# Single-residue replacements in a minibinder designed against TusB

The starting design is a helical minibinder of 67 residues that has no reliably predicted position on its target, the sulfurtransferase complex subunit TusB from Gammaproteobacteria. All structures and all effects of sequence changes described here are computed, not measured.

Target sequence: MSSFDTLHILNKSPEHPRAAQCLDLLSEGDALLLTENGVLLLSAGSLPAIGKVFALSPDVSARGVGNMVGNATLVGFGDMVSLSLQARRVISW

Starting design: SEERRERILREMHRVLIEGEDKEEGLEKLAKRHPEEFKEFVKKVLKSNNEEAKRIVLKVGKKMGLFN

This is the structural model for those sequences.
């Protein structure tokens, strides 16, 4: 469907140094996919304004942050595969 | 369990996207987890990525999963 330059997959919690590095590198035309502990960024209230933000639904449910999705789009595993294959490159943090 | 199954599928995704030897990595996972691999193939085949499709079909055929 839509293409984008880089898909950033963040599985680190918001206080991890890699999370800050990921958000600093996020550019216009990129997407951010929150997985595992990365979905806790939803509860931190600091979602980036640049790029499209996705969160893996099973990980959101497991951590009890479903009420805090905000402007992020919930996706399933199949959507994660499609996003990864649409991007020019993928960076896992 | 559902959680174990999801971890296996995530590993297959990681190998396909980030692996240096994607075919070998997927072969190893498919030998250990044939049912999960069949499900993973279905998800990849729904994509528009012809190279990814070619890789998963080649592994599945080599392993005799697509009679």
């Amino acid at each position: 469907m839509s293409s984008f330059d880089t898909l950033h997959i963040l599985n680190k919690s918001p206080e991890h140094p890699r999370a800050a590095q990921c958000l600093d590198l996020l550019s216009e035309g990129d997407a951010l996919l929150l997985t595992e502990n990365g979905v806790l960024l939803l509860s931190a209230g600091s979602l980036p304004a640049i790029g499209k933000v996705f969160a893996l639904s099973p990980d959101v449910s497991a951590r009890g942050v479903g009420n805090m999705v905000g402007n992020a789009t919930l996706v399933g595993f199949g959507d994660m595969v499609s996003l990864s294959l649409q991007a020019r490159r993928v960076i896992s943090w | 369990s559902e959680e174990r199954r999801e971890r296996i599928l995530r590993e297959m995704h990681r190998v396909l996207i980030e692996g240096e030897d994607k075919e070998e990595g997927l072969e190893k996972l498919a030998k250990r987890h044939p049912e999960e691999f069949k499900e993973f193939v279905k998800k990849v085949l729904k994509s528009n990525n012809e190279e990814a499709k070619r890789i998963v079909l080649k592994v599945g055929k080599k392993m005799g999963l697509f009679n």

Each variant carries one replacement in the binder and is compared with the current lead, which is initially the starting design.

## Ala52→Leu

Ala52→Leu, in helix 4, gives a poorer predicted binder. Leucine needs more room than alanine's methyl group, but neither design docks reliably, so crowding is only a possible cause.

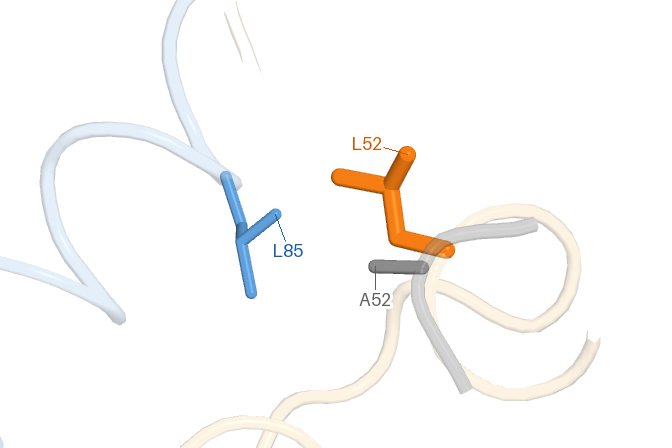
Ala52→Leu near TusB Leu85, with the old side chain in gray, the new one in orange and the target in blue. In every panel, a dashed line is a polar contact in that particular model; the text counts only contacts that most of the models share.

## Arg10→Met

In helix 1, Arg10→Met is expected to reduce affinity. Methionine keeps a long side chain but gives up the positive charge. With placement uncertain before and after, the loss cannot be traced to a contact.

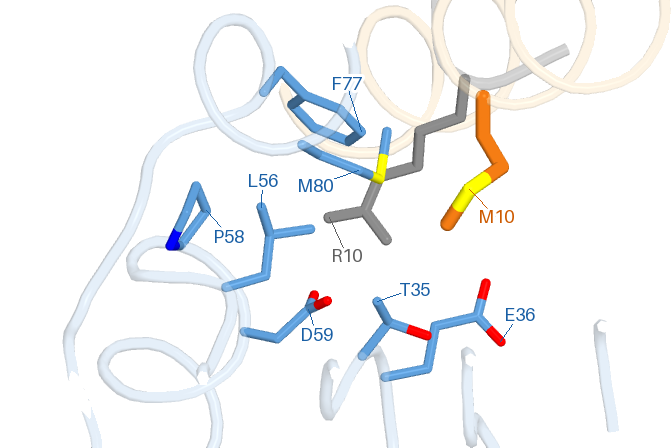
Arg10→Met amid TusB residues including Glu36, Asp59 and Phe77.

## Ala52→Met

Ala52→Met is expected to hurt, and the binding mode stays unresolved. Flexible methionine and branched leucine both fall short of alanine, suggesting that this position has little space.

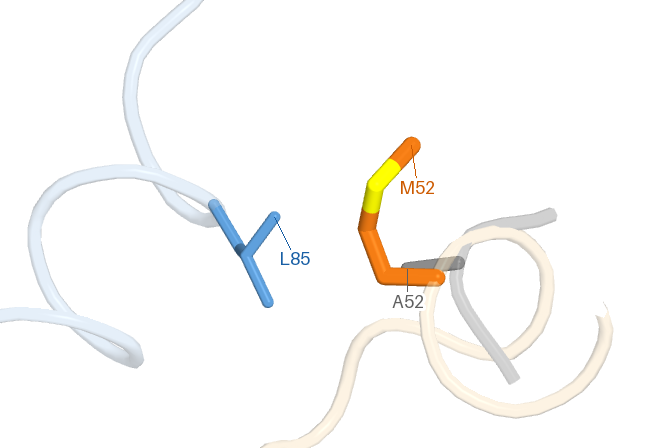
Ala52→Met beside TusB Leu85.

## Glu6→Asn

Glu6→Asn, in helix 1, leaves predicted binding essentially unchanged. This variant does take up a defined position, with the neutral asparagine against TusB Phe77, but it offers no clear advantage and is not retained.

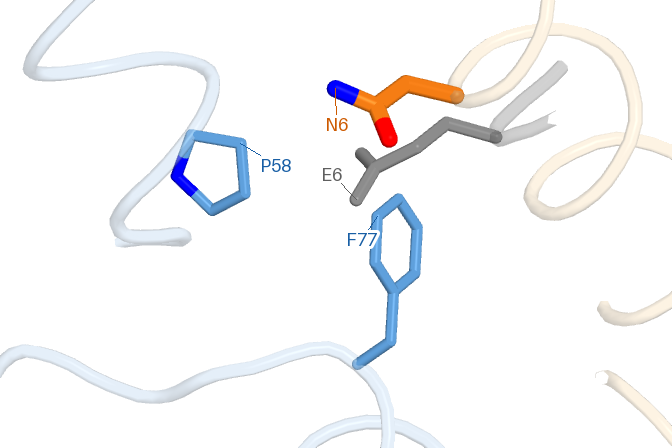
Glu6→Asn with TusB Pro58 and Phe77.

## Lys22→Tyr

The Lys22→Tyr variant is a poorer predicted binder. An aromatic ring replaces a flexible, charged side chain in helix 2, and there are no dependable contacts to explain the decline.

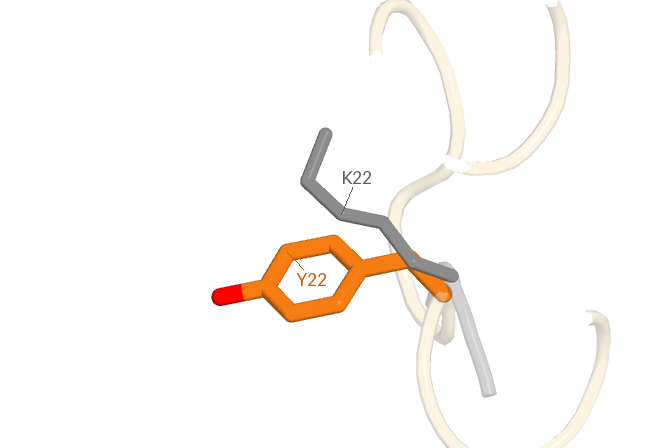
Lys22→Tyr, with no TusB residue near enough to draw.

## Ile17→His

Lower affinity is expected from Ile17→His, in helix 1. Exchanging an aliphatic side chain for a more polar ring may remove useful hydrophobic surface, although neither design is placed with certainty.

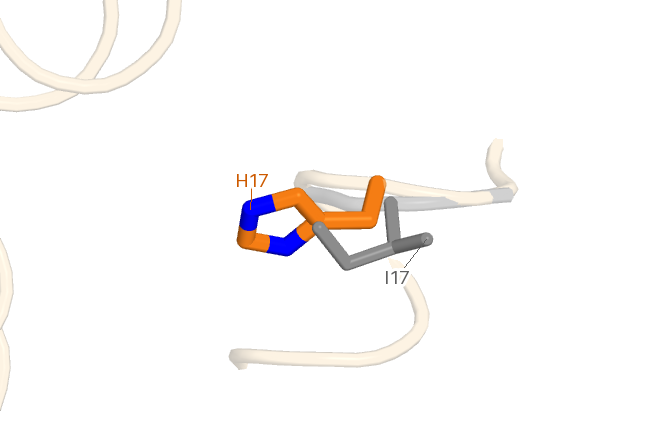
Ile17→His, with the old binder superimposed on the new pose and no TusB residue within drawing range.

## Glu18→Gly

Glu18→Gly is expected neither to help nor to hurt, and is not kept. Docking remains ambiguous, and in this background the acidic side chain on helix 1 appears dispensable.

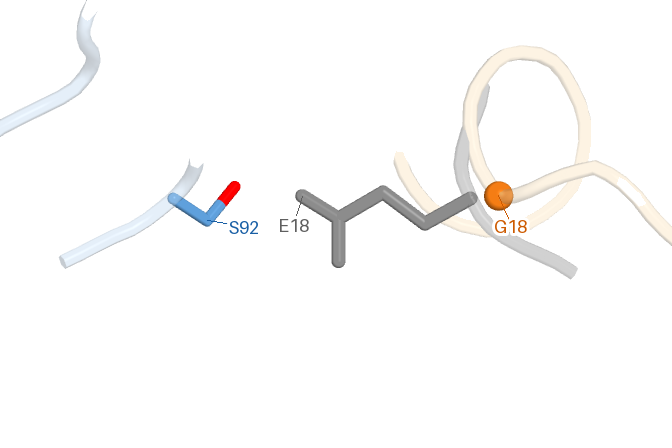
Glu18→Gly near TusB Ser92.

## Asn49→Val

The loop replacement Asn49→Val is expected to reduce affinity. Valine lacks asparagine's hydrogen-bonding amide and tolerates fewer backbone conformations. Either could matter in a loop, but the uncertain poses cannot distinguish them.

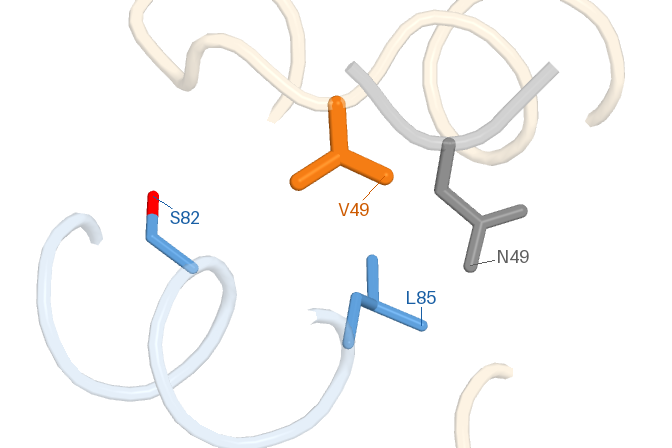
Asn49→Val with TusB Ser82 and Leu85.

## Arg10→His

Arg10→His yields a poorer predicted binder, again without a settled orientation. Histidine is shorter than arginine and mostly neutral. Taken with methionine, it suggests that a long, positively charged side chain matters here.

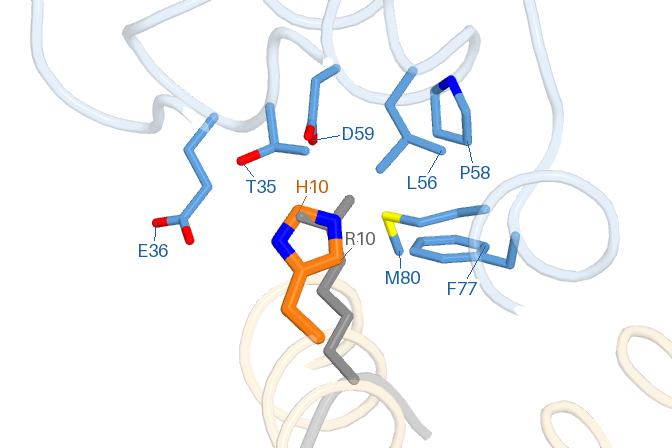
Arg10→His among TusB residues including Glu36, Asp59 and Phe77.

## Ile17→Pro

Ile17→Pro is expected to hurt, so the starting design remains the current lead. Proline cannot donate a backbone hydrogen bond and may distort helix 1, though no reliable complex is available to support this.

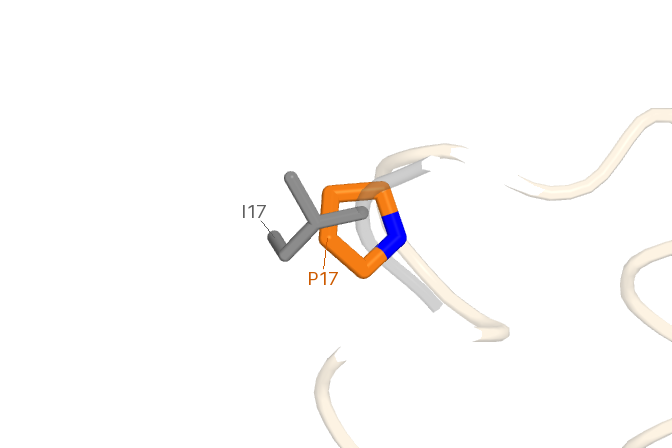
Ile17→Pro, with the old binder overlaid on the new pose and no TusB residue close enough to show.

## Ile55→Leu

Ile55→Leu, in helix 4, gives a far better predicted binder and becomes the current lead. The binder now has a defined position on TusB, yet Leu55 makes no consistent contact with the target, so its contacts do not explain the gain. Leucine branches farther from the backbone than isoleucine and is more favorable in helices. It may therefore improve the binder's own packing and help present the residues that do reach TusB.

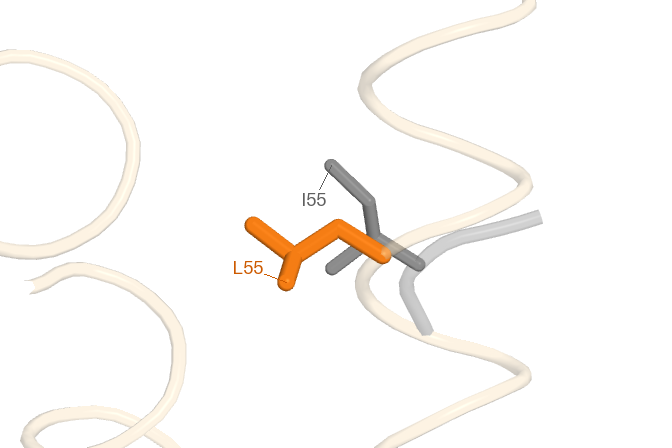
Ile55→Leu, with no TusB residue near enough to appear.

## Lys43→Phe

Lys43→Phe, in helix 3, is expected to enhance affinity. Lysine lies against TusB Phe77 and Gly78, and phenylalanine preserves both contacts while also reaching Val81. An aromatic ring probably suits this nonpolar helical patch because it covers the surface without bringing a charge close to it. The current lead now carries both Phe43 and Leu55.

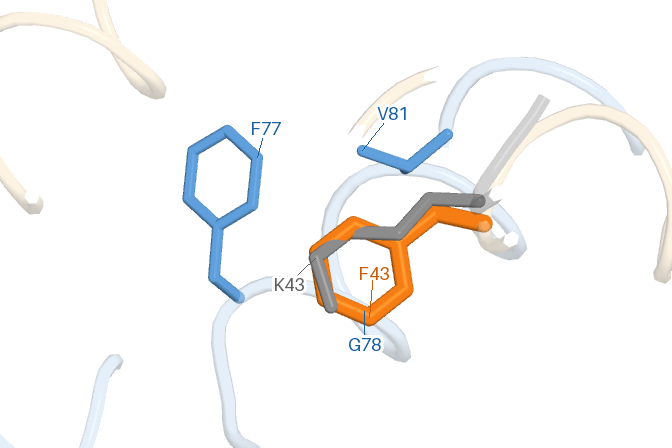
Lys43→Phe with TusB Phe77, Gly78 and Val81.

## Glu3→Ala

Glu3→Ala makes no appreciable difference to predicted affinity and is not adopted. At the beginning of helix 1, neither side chain engages TusB consistently, which fits a position outside the interface.

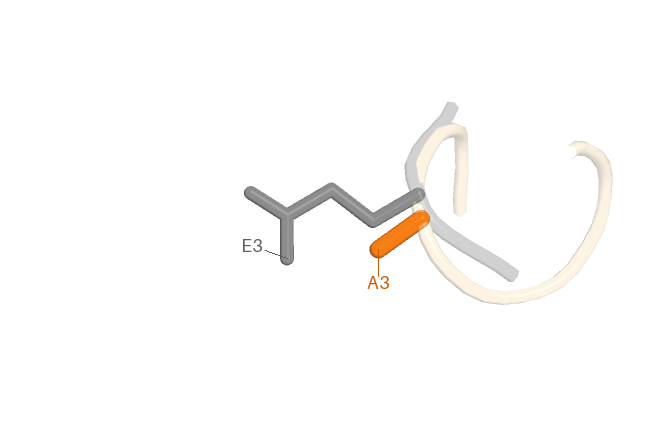
Glu3→Ala, with TusB too distant to draw.

## Arg10→Ala

Arg10→Ala is expected to reduce affinity sharply. In the current lead, Arg10 forms a salt bridge with TusB Asp59 and rests against Phe77. Alanine loses the ion pair and only grazes the ring. Arginine thus appears to supply both charge pairing and packing, consistent with the earlier losses for methionine and histidine.

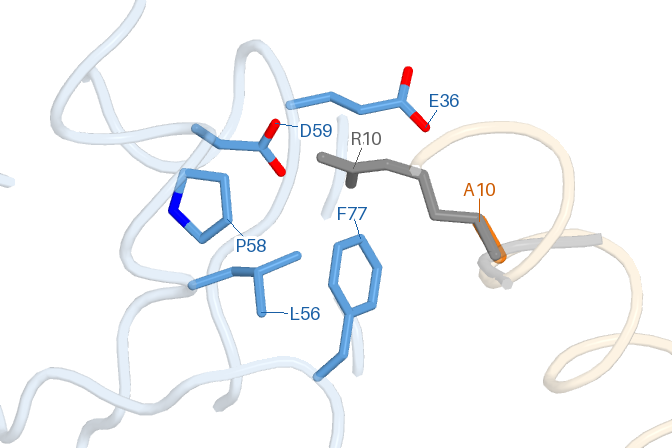
Arg10→Ala with TusB Glu36, Leu56, Pro58, Asp59 and Phe77.

## Leu16→Gly

With Leu16→Gly, in helix 1, the design is a far poorer predicted binder. Leucine makes a hydrophobic contact with TusB Leu85, whereas the glycine variant can no longer be placed reliably. Glycine both removes the side chain and tends to destabilize helices, and either effect may contribute.

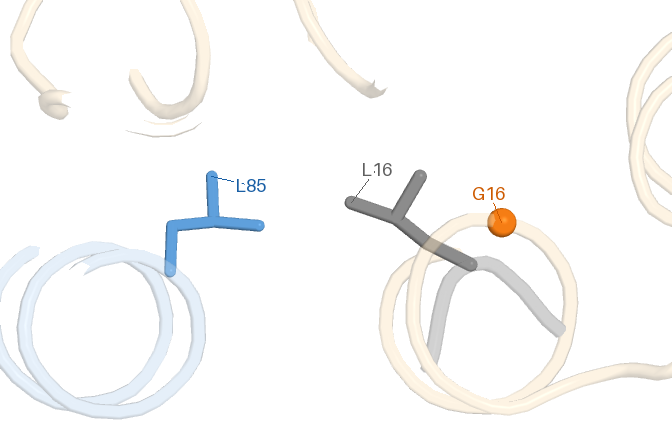
Leu16→Gly near TusB Leu85, with the variant superimposed on the earlier design's pose.

## Glu18→Tyr

Glu18→Tyr is expected to hurt. Glutamate's hydrogen bond to TusB Ser92 gives way to ring packing against the target's strand residues Val90 and Ser92. Glycine was tolerated in the starting design, so the lost bond may matter less than the difficulty of accommodating a bulky, rigid ring.

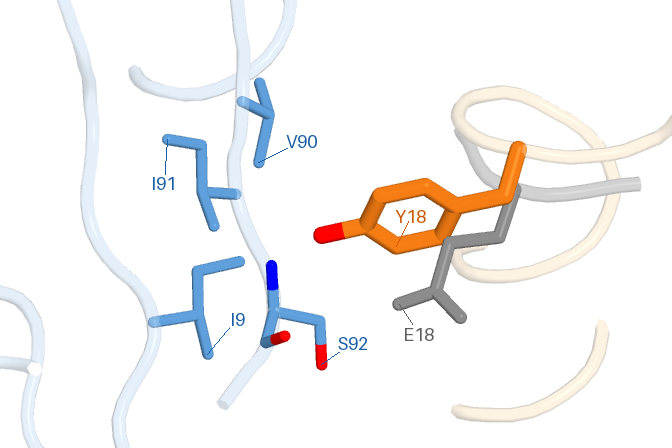
Glu18→Tyr with TusB Ile9, Val90, Ile91 and Ser92.

## Glu18→Met

The Glu18→Met variant is about as good a predicted binder as the current lead, which stays in place. Methionine trades the hydrogen bond with TusB Ser92 for contact with Val90, and binder Ile17 gains contact with TusB Leu85. The new packing may offset the lost bond, or that bond may contribute little.

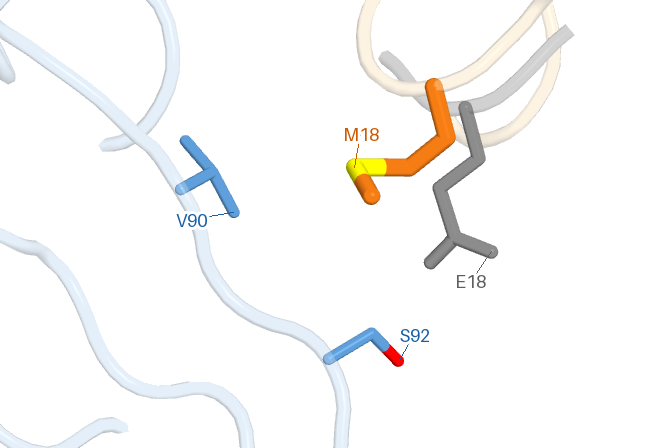
Glu18→Met beside TusB Val90 and Ser92.

## Ile17→Ser

Ile17→Ser is expected to reduce affinity. Isoleucine touches both Ser84 and Val90 of TusB, while the small, polar serine reaches only Val90. The likely cost is poorer hydrophobic coverage where the target's helix meets its strand.

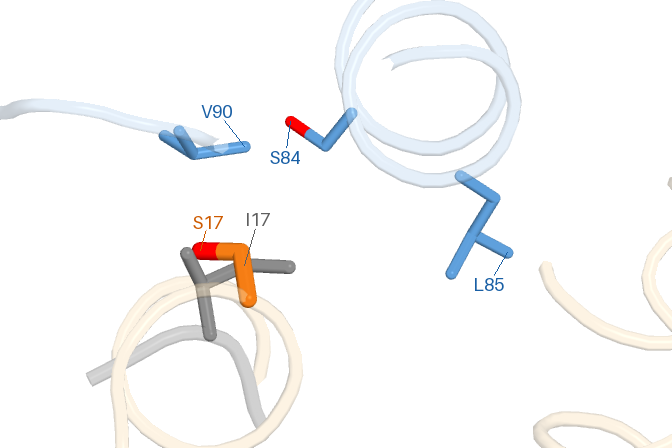
Ile17→Ser with TusB Ser84, Leu85 and Val90.

## Ile17→Val

Predicted binding holds steady with Ile17→Val, which is not carried forward. Like serine, valine contacts TusB Val90 but not Ser84, so the Ser84 contact seems unnecessary. Alongside the losses with histidine, proline and serine, this points to a preference for a branched aliphatic side chain on an intact helix.

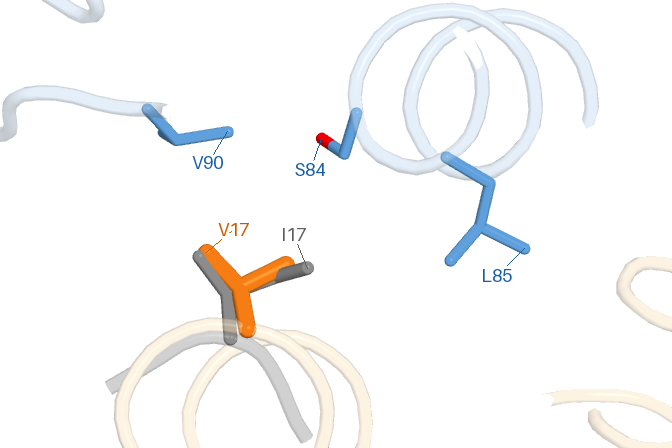
Ile17→Val with TusB Ser84, Leu85 and Val90.

## The design carrying Lys43→Phe and Ile55→Leu

The best design overall combines Ile55→Leu and Lys43→Phe. It is a far better predicted binder than the starting design, and its interface is modelled with confidence.

Final design: SEERRERILREMHRVLIEGEDKEEGLEKLAKRHPEEFKEFVKFVLKSNNEEAKRLVLKVGKKMGLFN

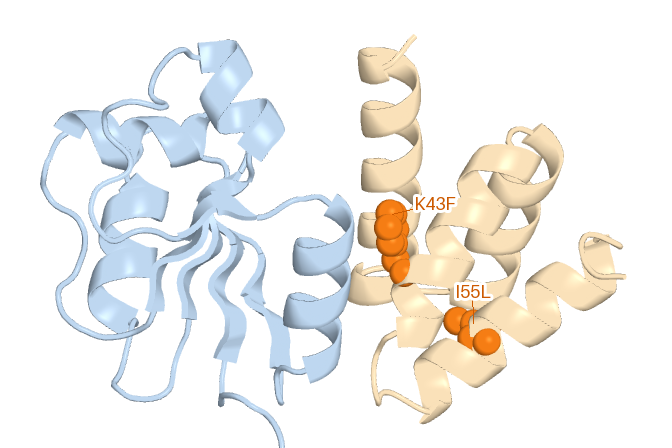
The final complex, with TusB in pale blue, the binder in pale orange and the side chains from Lys43→Phe and Ile55→Leu as orange spheres.

The predictions favor a binder that covers TusB's helical surface from Phe77 to Leu85 with largely nonpolar side chains. Binder Leu9, Phe40 and Phe43 gather around TusB Phe77, and both aromatic rings extend to Val81. Binder His13 lies across TusB Phe77, Met80, Val81 and Ser84, hydrogen-bonding to the serine. TusB Leu85 is surrounded by binder Leu16, Ser47, Asn49 and Ala52, with Asn49 also bonding to its backbone. The roles of binder positions 9, 13, 40 and 47 rest on modelled contacts alone.

Among the binder positions varied, the predictions favor arginine at 10 to pair with TusB Asp59, leucine at 16, isoleucine or valine at 17 against TusB Val90, and phenylalanine at 43. Leucine at 55 is strongly favored, apparently through an indirect effect. Positions 3, 6 and 18 tolerate some change, although tyrosine at 18 is disfavored. The predictions also argue against larger side chains at 52 and valine at 49, both examined only in the starting design, and against polar residues or proline at 17. They weigh most heavily against truncating Arg10 or Leu16.